# Mutating a minibinder against a Leviviricetes coat protein

The target is a coat protein from Leviviricetes.

Target sequence: MSFAKPLVINYAAGTKTLPMINQDSYGSEYYLRESTQEFRMKIRHSKETPTKTGSQMLRHNVELTRTVFGADGAADVVQQAYLIYRHGYRDDIDDAAELGASLTGLMVEARFQDLGAWLS

Starting binder: SWAEQIAAGLARKDAYARDFAKLKAEYRAATTPDAKIDVLKKIDELGDGFEEFAKDFAVTVGHRKASREIEDEYDKVDREANPLRDEFNAEQ

Here is the predicted structure of the unmutated complex.
């Protein structure tokens, strides 16, 4: 199983379809350009530097960026939402995923509205 | 000014590339696992700092062409750093 190609995300009561534009062994990039804005999703993986005793974390970054184009030399408006998911190199992948799933399951639109209202 | 912010960001991108090249050479010169780990940690710190800068630049300067150049440099260097980490792991 893998991330879909293209990625389809829910946005503003509709969907945005982001084709893959790049992939290698360390990640991928998905991109949709519209007339006045663009969406970019980047997925990255890395093995963090091990400790001198051999312990090592794996790091995964998933970033969604929306850019609203500035008109006539004006600056763009950029929004970023991303997560960093870290777990031990030797961790059971299914066990480690429970934490990530719990966090993302909490973070529905209403919780982002709560963050914007300075609630916690 | 906007032009000055753009120029500073691009200059910092160039400095990042130079600093990485220096650390890569230090990695190749290191002869012990501990010395290699120390260099890899510096590479991680350099990359983390530049990634934070690139994200901040995109939001605060809002110039997508310059942001793309900065992010492309981050992606290029990060991709060059990953094989060093894999090489180290394979030697252990």
């Amino acid at each position: 199983m893998s991330f879909a190609k293209p990625l389809v995300i829910n946005y503003a009561a509709g969907t945005k379809t982001l084709p893959m534009i790049n992939q290698d062994s360390y990640g991928s990039e998905y991109y949709l350009r519209e007339s006045t804005q663009e969406f970019r999703m980047k997925i990255r993986h890395s093995k963090e530097t091990p400790t001198k005793t051999g312990s090592q974390m794996l790091r995964h970054n998933v970033e969604l960026t929306r850019t609203v184009f500035g008109a006539d030399g004006a600056a763009d408006v950029v929004q970023q939402a991303y997560l960093i998911y870290r777990h031990g190199y030797r961790d059971d992948i299914d066990d480690a995923a429970e934490l990530g799933a719990s966090l993302t399951g909490l973070m529905v639109e209403a919780r982002f509205q709560d963050l914007g209202a300075w609630l916690s | 000014s906007w032009a000055e912010q753009i120029a500073a960001g691009l200059a910092r991108k160039d400095a990042y590339a130079r600093d990485f090249a220096k650390l890569k050479a230090e990695y190749r010169a290191a002869t012990t696992p501990d010395a290699k780990i120390d260099v890899l940690k510096k590479i991680d710190e350099l990359g983390d700092g530049f990634e934070e800068f690139a994200k901040d630049f995109a939001v605060t300067v809002g110039h997508r062409k310059a942001s793309r150049e900065i992010e492309d440099e981050y992606d290029k260097v990060d991709r060059e750093a990953n094989p060093l980490r894999d090489e180290f792991n394979a030697e252990q």

All structures and binding effects described here come from computation, not experiment.

## Design 1: A58M

Binder Ala58, on helix 2, only grazes the target's Val78 and Gln80. Here A58M keeps predicted binding steady, so the starting sequence remains the working design. The methionine settles against Val78, but that added hydrophobic contact seems to buy little.

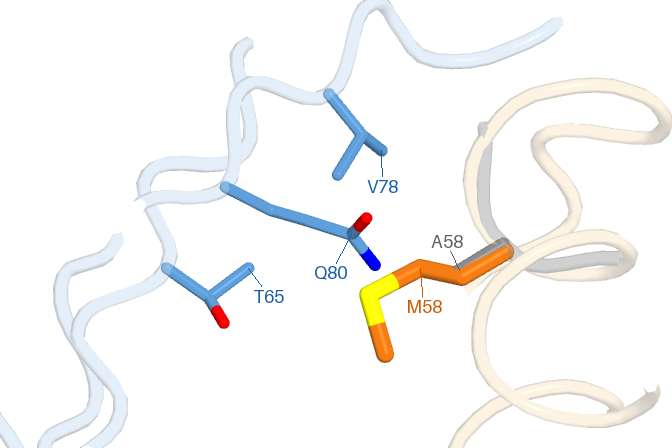
A58M near target Thr65, Val78 and Gln80, with the old side chain gray, the new one orange and target residues blue. Here and below, any dashes link polar atoms that lie close in one sampled model; the text goes by what most predictions agree on, which may be fewer bonds.

## Design 2: E51Y

Binder Glu51, also on helix 2, forms a salt bridge with target Arg44. In the calculations, E51Y appears to boost binding, and it enters the working design. The tyrosine hydrogen-bonds to target Asn61 and Glu63 and lies against Tyr82, while Arg44 changes partners, releasing binder Asp78 and pairing with Asp75. The gain could come from the new contacts or from removing a negative charge near the target's Glu63.

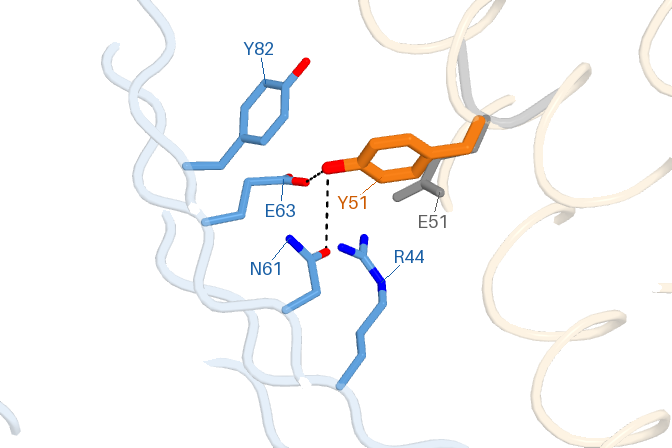
E51Y with target Arg44, Asn61, Glu63 and Tyr82.

## Design 3: R64W

Binder Arg64, on helix 3, rests against target Phe69 and Asp76, close to the like charge of Arg33. R64W likely leaves complex formation unaffected and is not kept. Tryptophan preserves both contacts and the hydrogen bond from the binder's backbone to Asp76, suggesting that the charge matters little here.

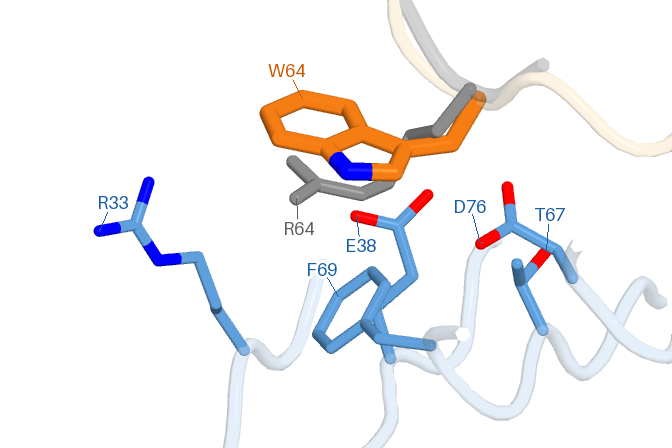
R64W with target Arg33, Glu38, Thr67, Phe69 and Asp76.

## Design 4: A58L

We return to binder Ala58 and its light touch on target Val78 and Gln80. With A58L, the binder is predicted to hold the target far more loosely, so alanine stays. Leucine reaches Val78, but binder Tyr51 loses target Tyr82, and binder Lys55 loses its packing against Glu63 and its backbone hydrogen bond to Gln80. Since methionine was tolerated, the trouble is probably shape: a branched side chain may displace the helix where a flexible one can bend away.

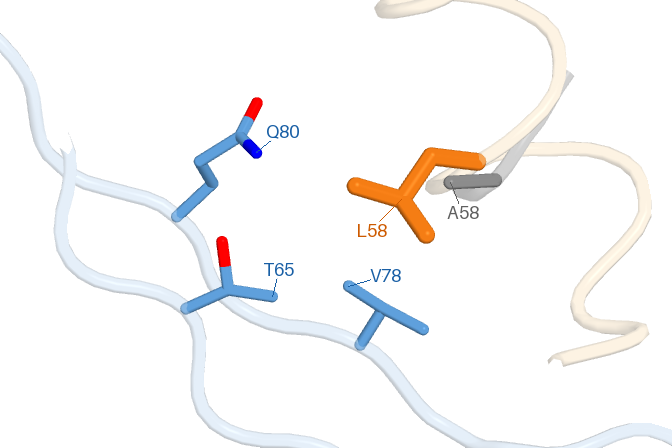
A58L with target Thr65, Val78 and Gln80.

## Design 5: Y51N

Binder Tyr51 hydrogen-bonds to target Asn61 and Glu63 and leans on Tyr82. The Y51N variant keeps its predicted affinity, and the working design retains tyrosine. Asparagine merely brushes target Arg44 and Glu63, so the ring's contacts look dispensable. The earlier gain may owe more to losing the glutamate than to acquiring tyrosine.

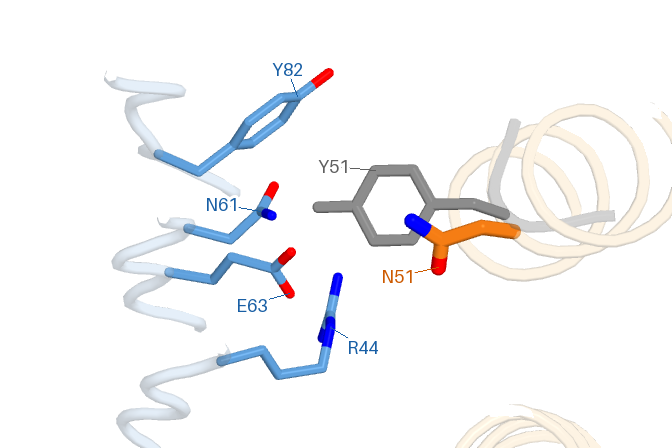
Y51N with target Arg44, Asn61, Glu63 and Tyr82.

## Design 6: E71D

Binder Glu71, on helix 3, pairs with target Lys42 while sitting near the acidic Glu63. Here E71D makes no real difference to modelled binding and is set aside. The shorter aspartate loses the salt bridge, but neighboring binder Asp72 picks up Lys42, which plausibly compensates.

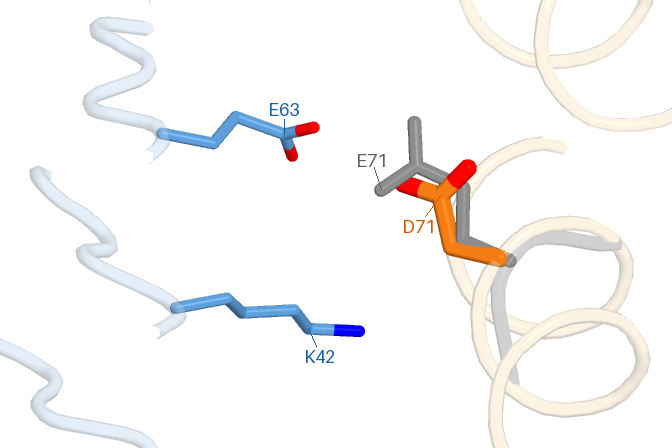
E71D with target Lys42 and Glu63.

## Design 7: D86I

Late in helix 3, binder Asp86 hydrogen-bonds to target Tyr26 and forms a salt bridge with Lys47. By the calculations, D86I appears to compromise binding, and it is dropped. Isoleucine touches Lys47 but can make neither polar interaction, which probably explains the cost. Helix 2 also loses contacts with target Thr49 and Lys52.

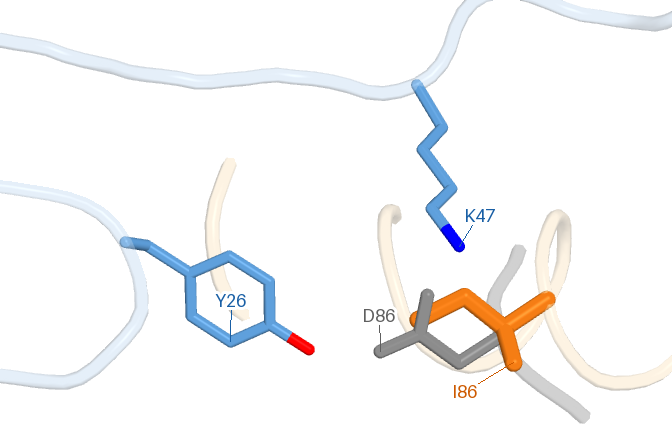
D86I with target Tyr26 and Lys47.

## Design 8: R12K

Binder Arg12, on helix 1, has no lasting contact with the target. R12K is predicted to leave complex formation as it was, and is not adopted. Lysine makes no steady contact either, as one would expect for a conservative swap away from the interface.

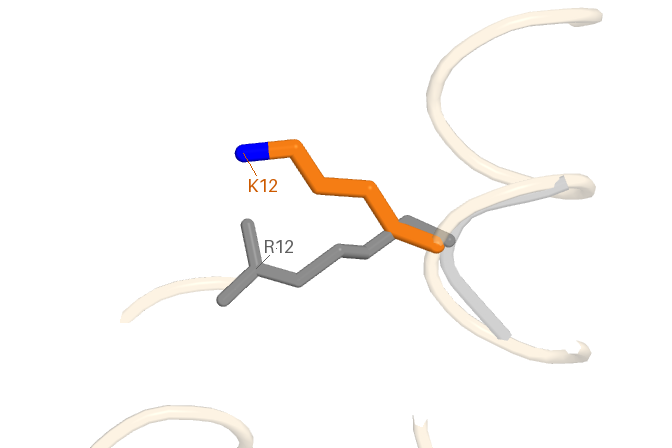
R12K, with no target residue close enough to be drawn.

## Design 9: D34K

Binder Asp34, early in helix 2, lies against Lys52 in a target loop. With D34K, the binder is expected to bind more loosely, so aspartate stays. The new lysine finds no steady partner, presumably because its positive charge is unwelcome beside the target's lysine.

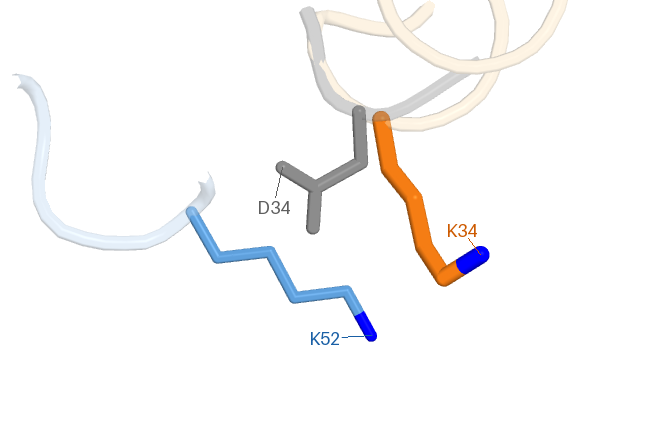
D34K with target Lys52.

## Design 10: D72L

Binder Asp72, on helix 3, makes only glancing contact with target Lys42. The D72L variant holds its predicted affinity and is not carried forward. Leucine has no steady target contact, and binder Asp78 regains a salt bridge with target Arg44. With Glu71 present in the binder, Asp72 seems expendable.

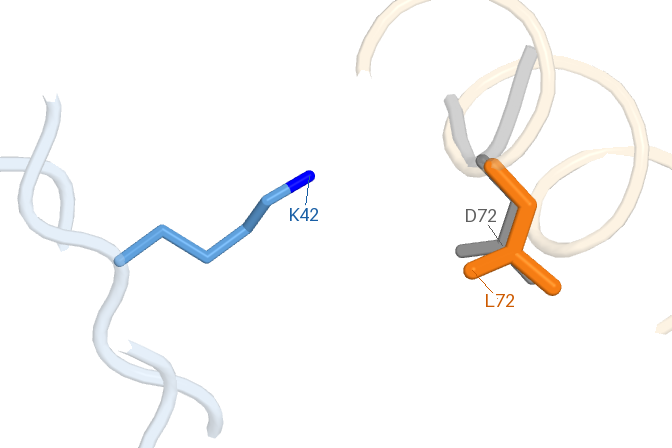
D72L with target Lys42.

## Design 11: R79E

Binder Arg79, on helix 3, lies across target Asp24 and Tyr26, forming a salt bridge with Asp24 despite the nearby positive charge of Arg44. Here R79E lowers predicted binding and is discarded. Glutamate still touches Tyr26 but now faces Asp24 with a like charge, so attraction has probably become repulsion. Binder Tyr74 also slips off target Arg44.

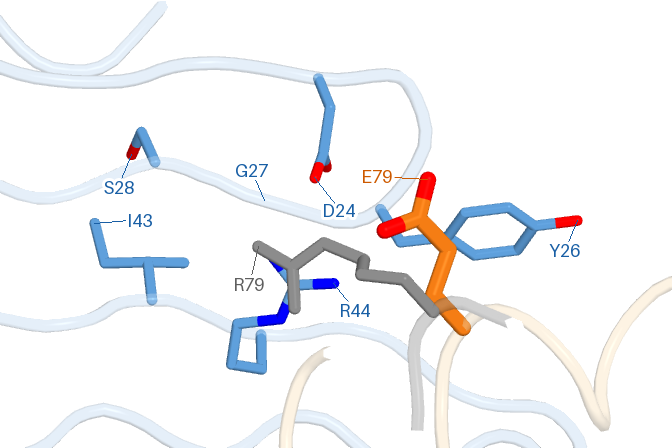
R79E with nearby target residues, including Asp24, Tyr26 and Arg44.

## Design 12: E71R

Binder Glu71 again starts out paired with target Lys42 and close to Glu63. In the calculations, E71R appears to compromise binding severely, and glutamate is retained. The variant cannot be placed reliably on the target, so there are no new contacts to interpret. A reasonable guess is that arginine, unlike the tolerated aspartate, is repelled by the target's Arg40, Lys42 and Arg44.

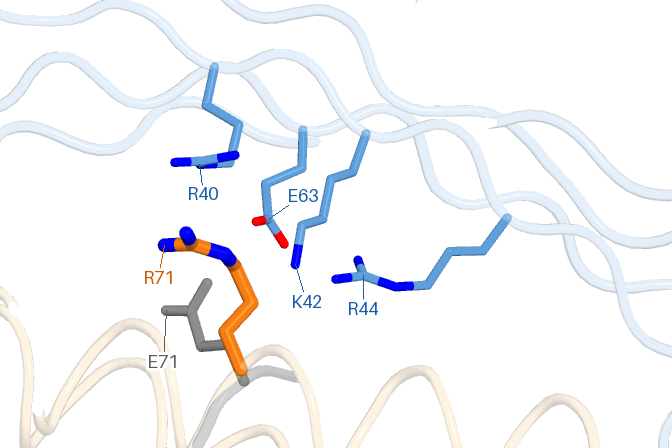
E71R laid onto the earlier design's pose, with target Arg40, Lys42, Arg44 and Glu63.

## Design 13: R85Q

Binder Arg85, late in helix 3, just reaches target Ser46 and Lys47. R85Q likely favors complex formation, and it joins E51Y in the working design. Glutamine nestles against Lys47, binder Asp86 adds packing against target Tyr26, and the backbone of binder Lys41 hydrogen-bonds to target Thr49. Removing a positive charge near Lys47 may let this end of the interface sit more snugly.

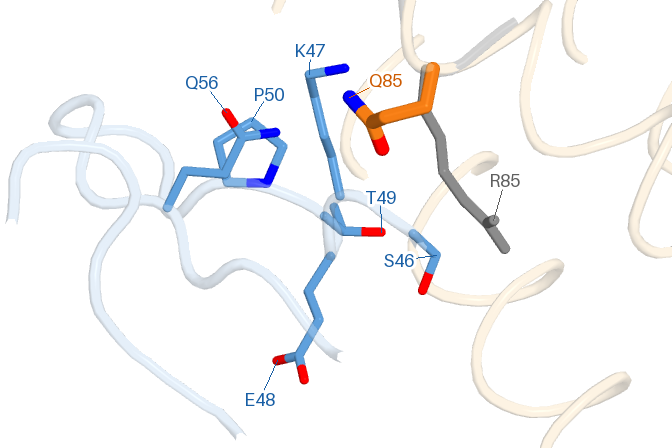
R85Q with nearby target residues, including Ser46, Lys47 and Thr49.

## Design 14: R68M

Binder Arg68, on helix 3, presses against target Arg40 and is also near Lys42, both like charges. With R68M, the binder is predicted to bind much like the working design, which stays unchanged. Methionine hardly reaches Arg40, and binder Arg64 now approaches that residue, so any relief from repulsion may be offset.

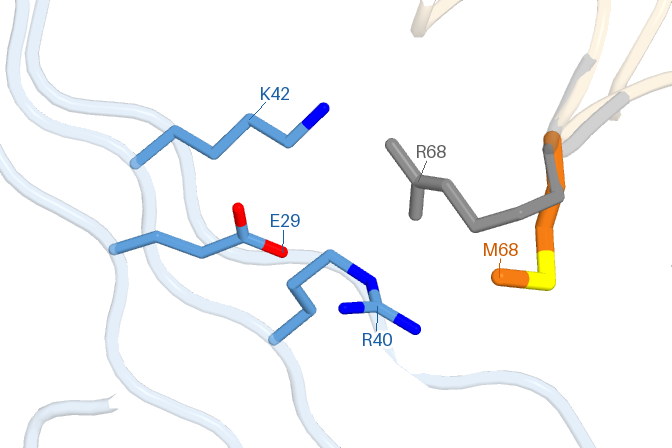
R68M with target Glu29, Arg40 and Lys42.

## Design 15: D78E

Binder Asp78, on helix 3, now only skims target Arg44. The D78E variant keeps about the same computed affinity and is not taken up. The longer acid makes no steady contact, perhaps because binder Asp75 already pairs with Arg44.

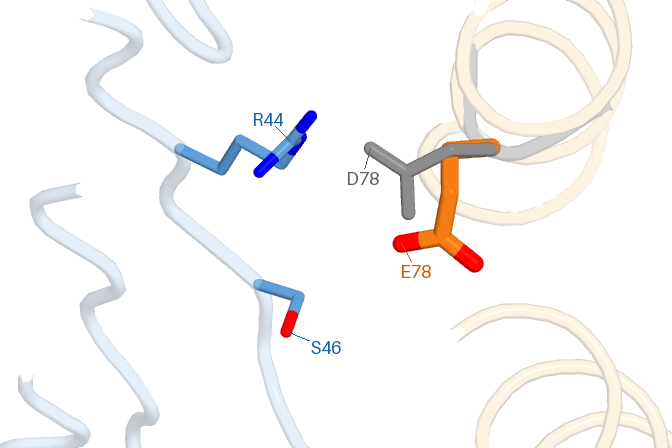
D78E with target Arg44 and Ser46.

## Design 16: L40H

Binder Leu40, on helix 2, touches target Thr49 and hydrogen-bonds to it through its own backbone. Here L40H leaves predicted binding level, and leucine stays. Histidine preserves both interactions, suggesting that backbone placement matters more than the side chain's identity.

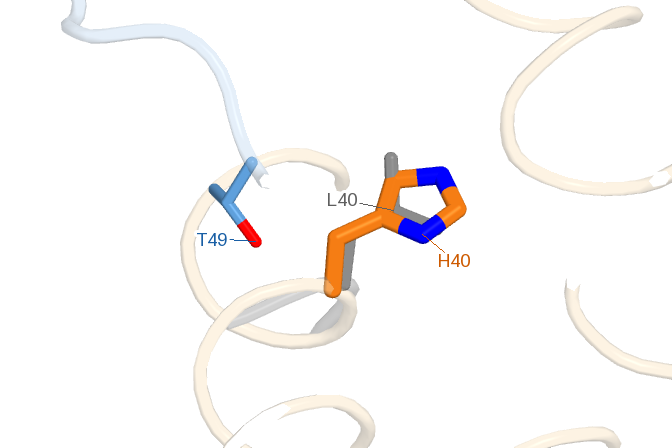
L40H with target Thr49.

## The final design

The best design overall is E51Y+R85Q. It is predicted to bind far better than the starting sequence, and its interface is modelled with confidence.

Final binder: SWAEQIAAGLARKDAYARDFAKLKAEYRAATTPDAKIDVLKKIDELGDGFYEFAKDFAVTVGHRKASREIEDEYDKVDREANPLQDEFNAEQ

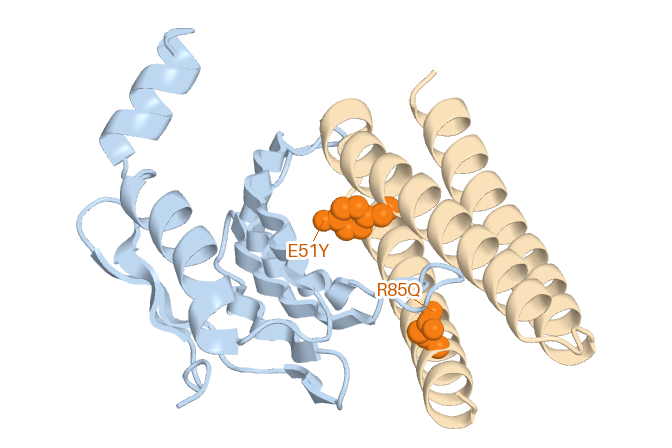
The final complex, with the target pale blue, the binder pale orange and the side chains that differ from the start as orange spheres.

## What this target wants

The predictions favor a binder whose helices 2 and 3 match the charges across the target's strands and adjoining loops. The best-supported choices on the binder are Arg79 facing target Asp24, Asp86 engaging Tyr26 and Lys47, and Asp34 beside Lys52. Binder position 71 accepts either acid, even though its salt bridge to target Lys42 is absent from the final model.

Neutral polar side chains are favored at binder position 51, where tyrosine or asparagine serves near target Glu63, and at 85, where glutamine meets target Lys47. Position 58 accommodates alanine or flexible methionine. Binder positions 12, 40, 64, 68, 72 and 78 tolerate the substitutions tried, without predicted benefit.

Other contacts in the final model were never mutated, so their importance is inferred from structure alone. Binder Asp38 pairs with target Lys52, Asp48 with Arg59, Lys55 with Glu63, and Asp75 with Lys42 and Arg44. Binder Asp44 hydrogen-bonds to target Thr49, while Trp2, Val59 and Phe88 supply nonpolar packing against the Gly73–Ala75 loop, Val78 and Pro50, respectively.

The predictions argue most strongly against leucine at binder position 58 and arginine at 71. They also disfavor reversing the charge at 34 or 79, and trading the aspartate at 86 for a hydrophobic residue such as isoleucine.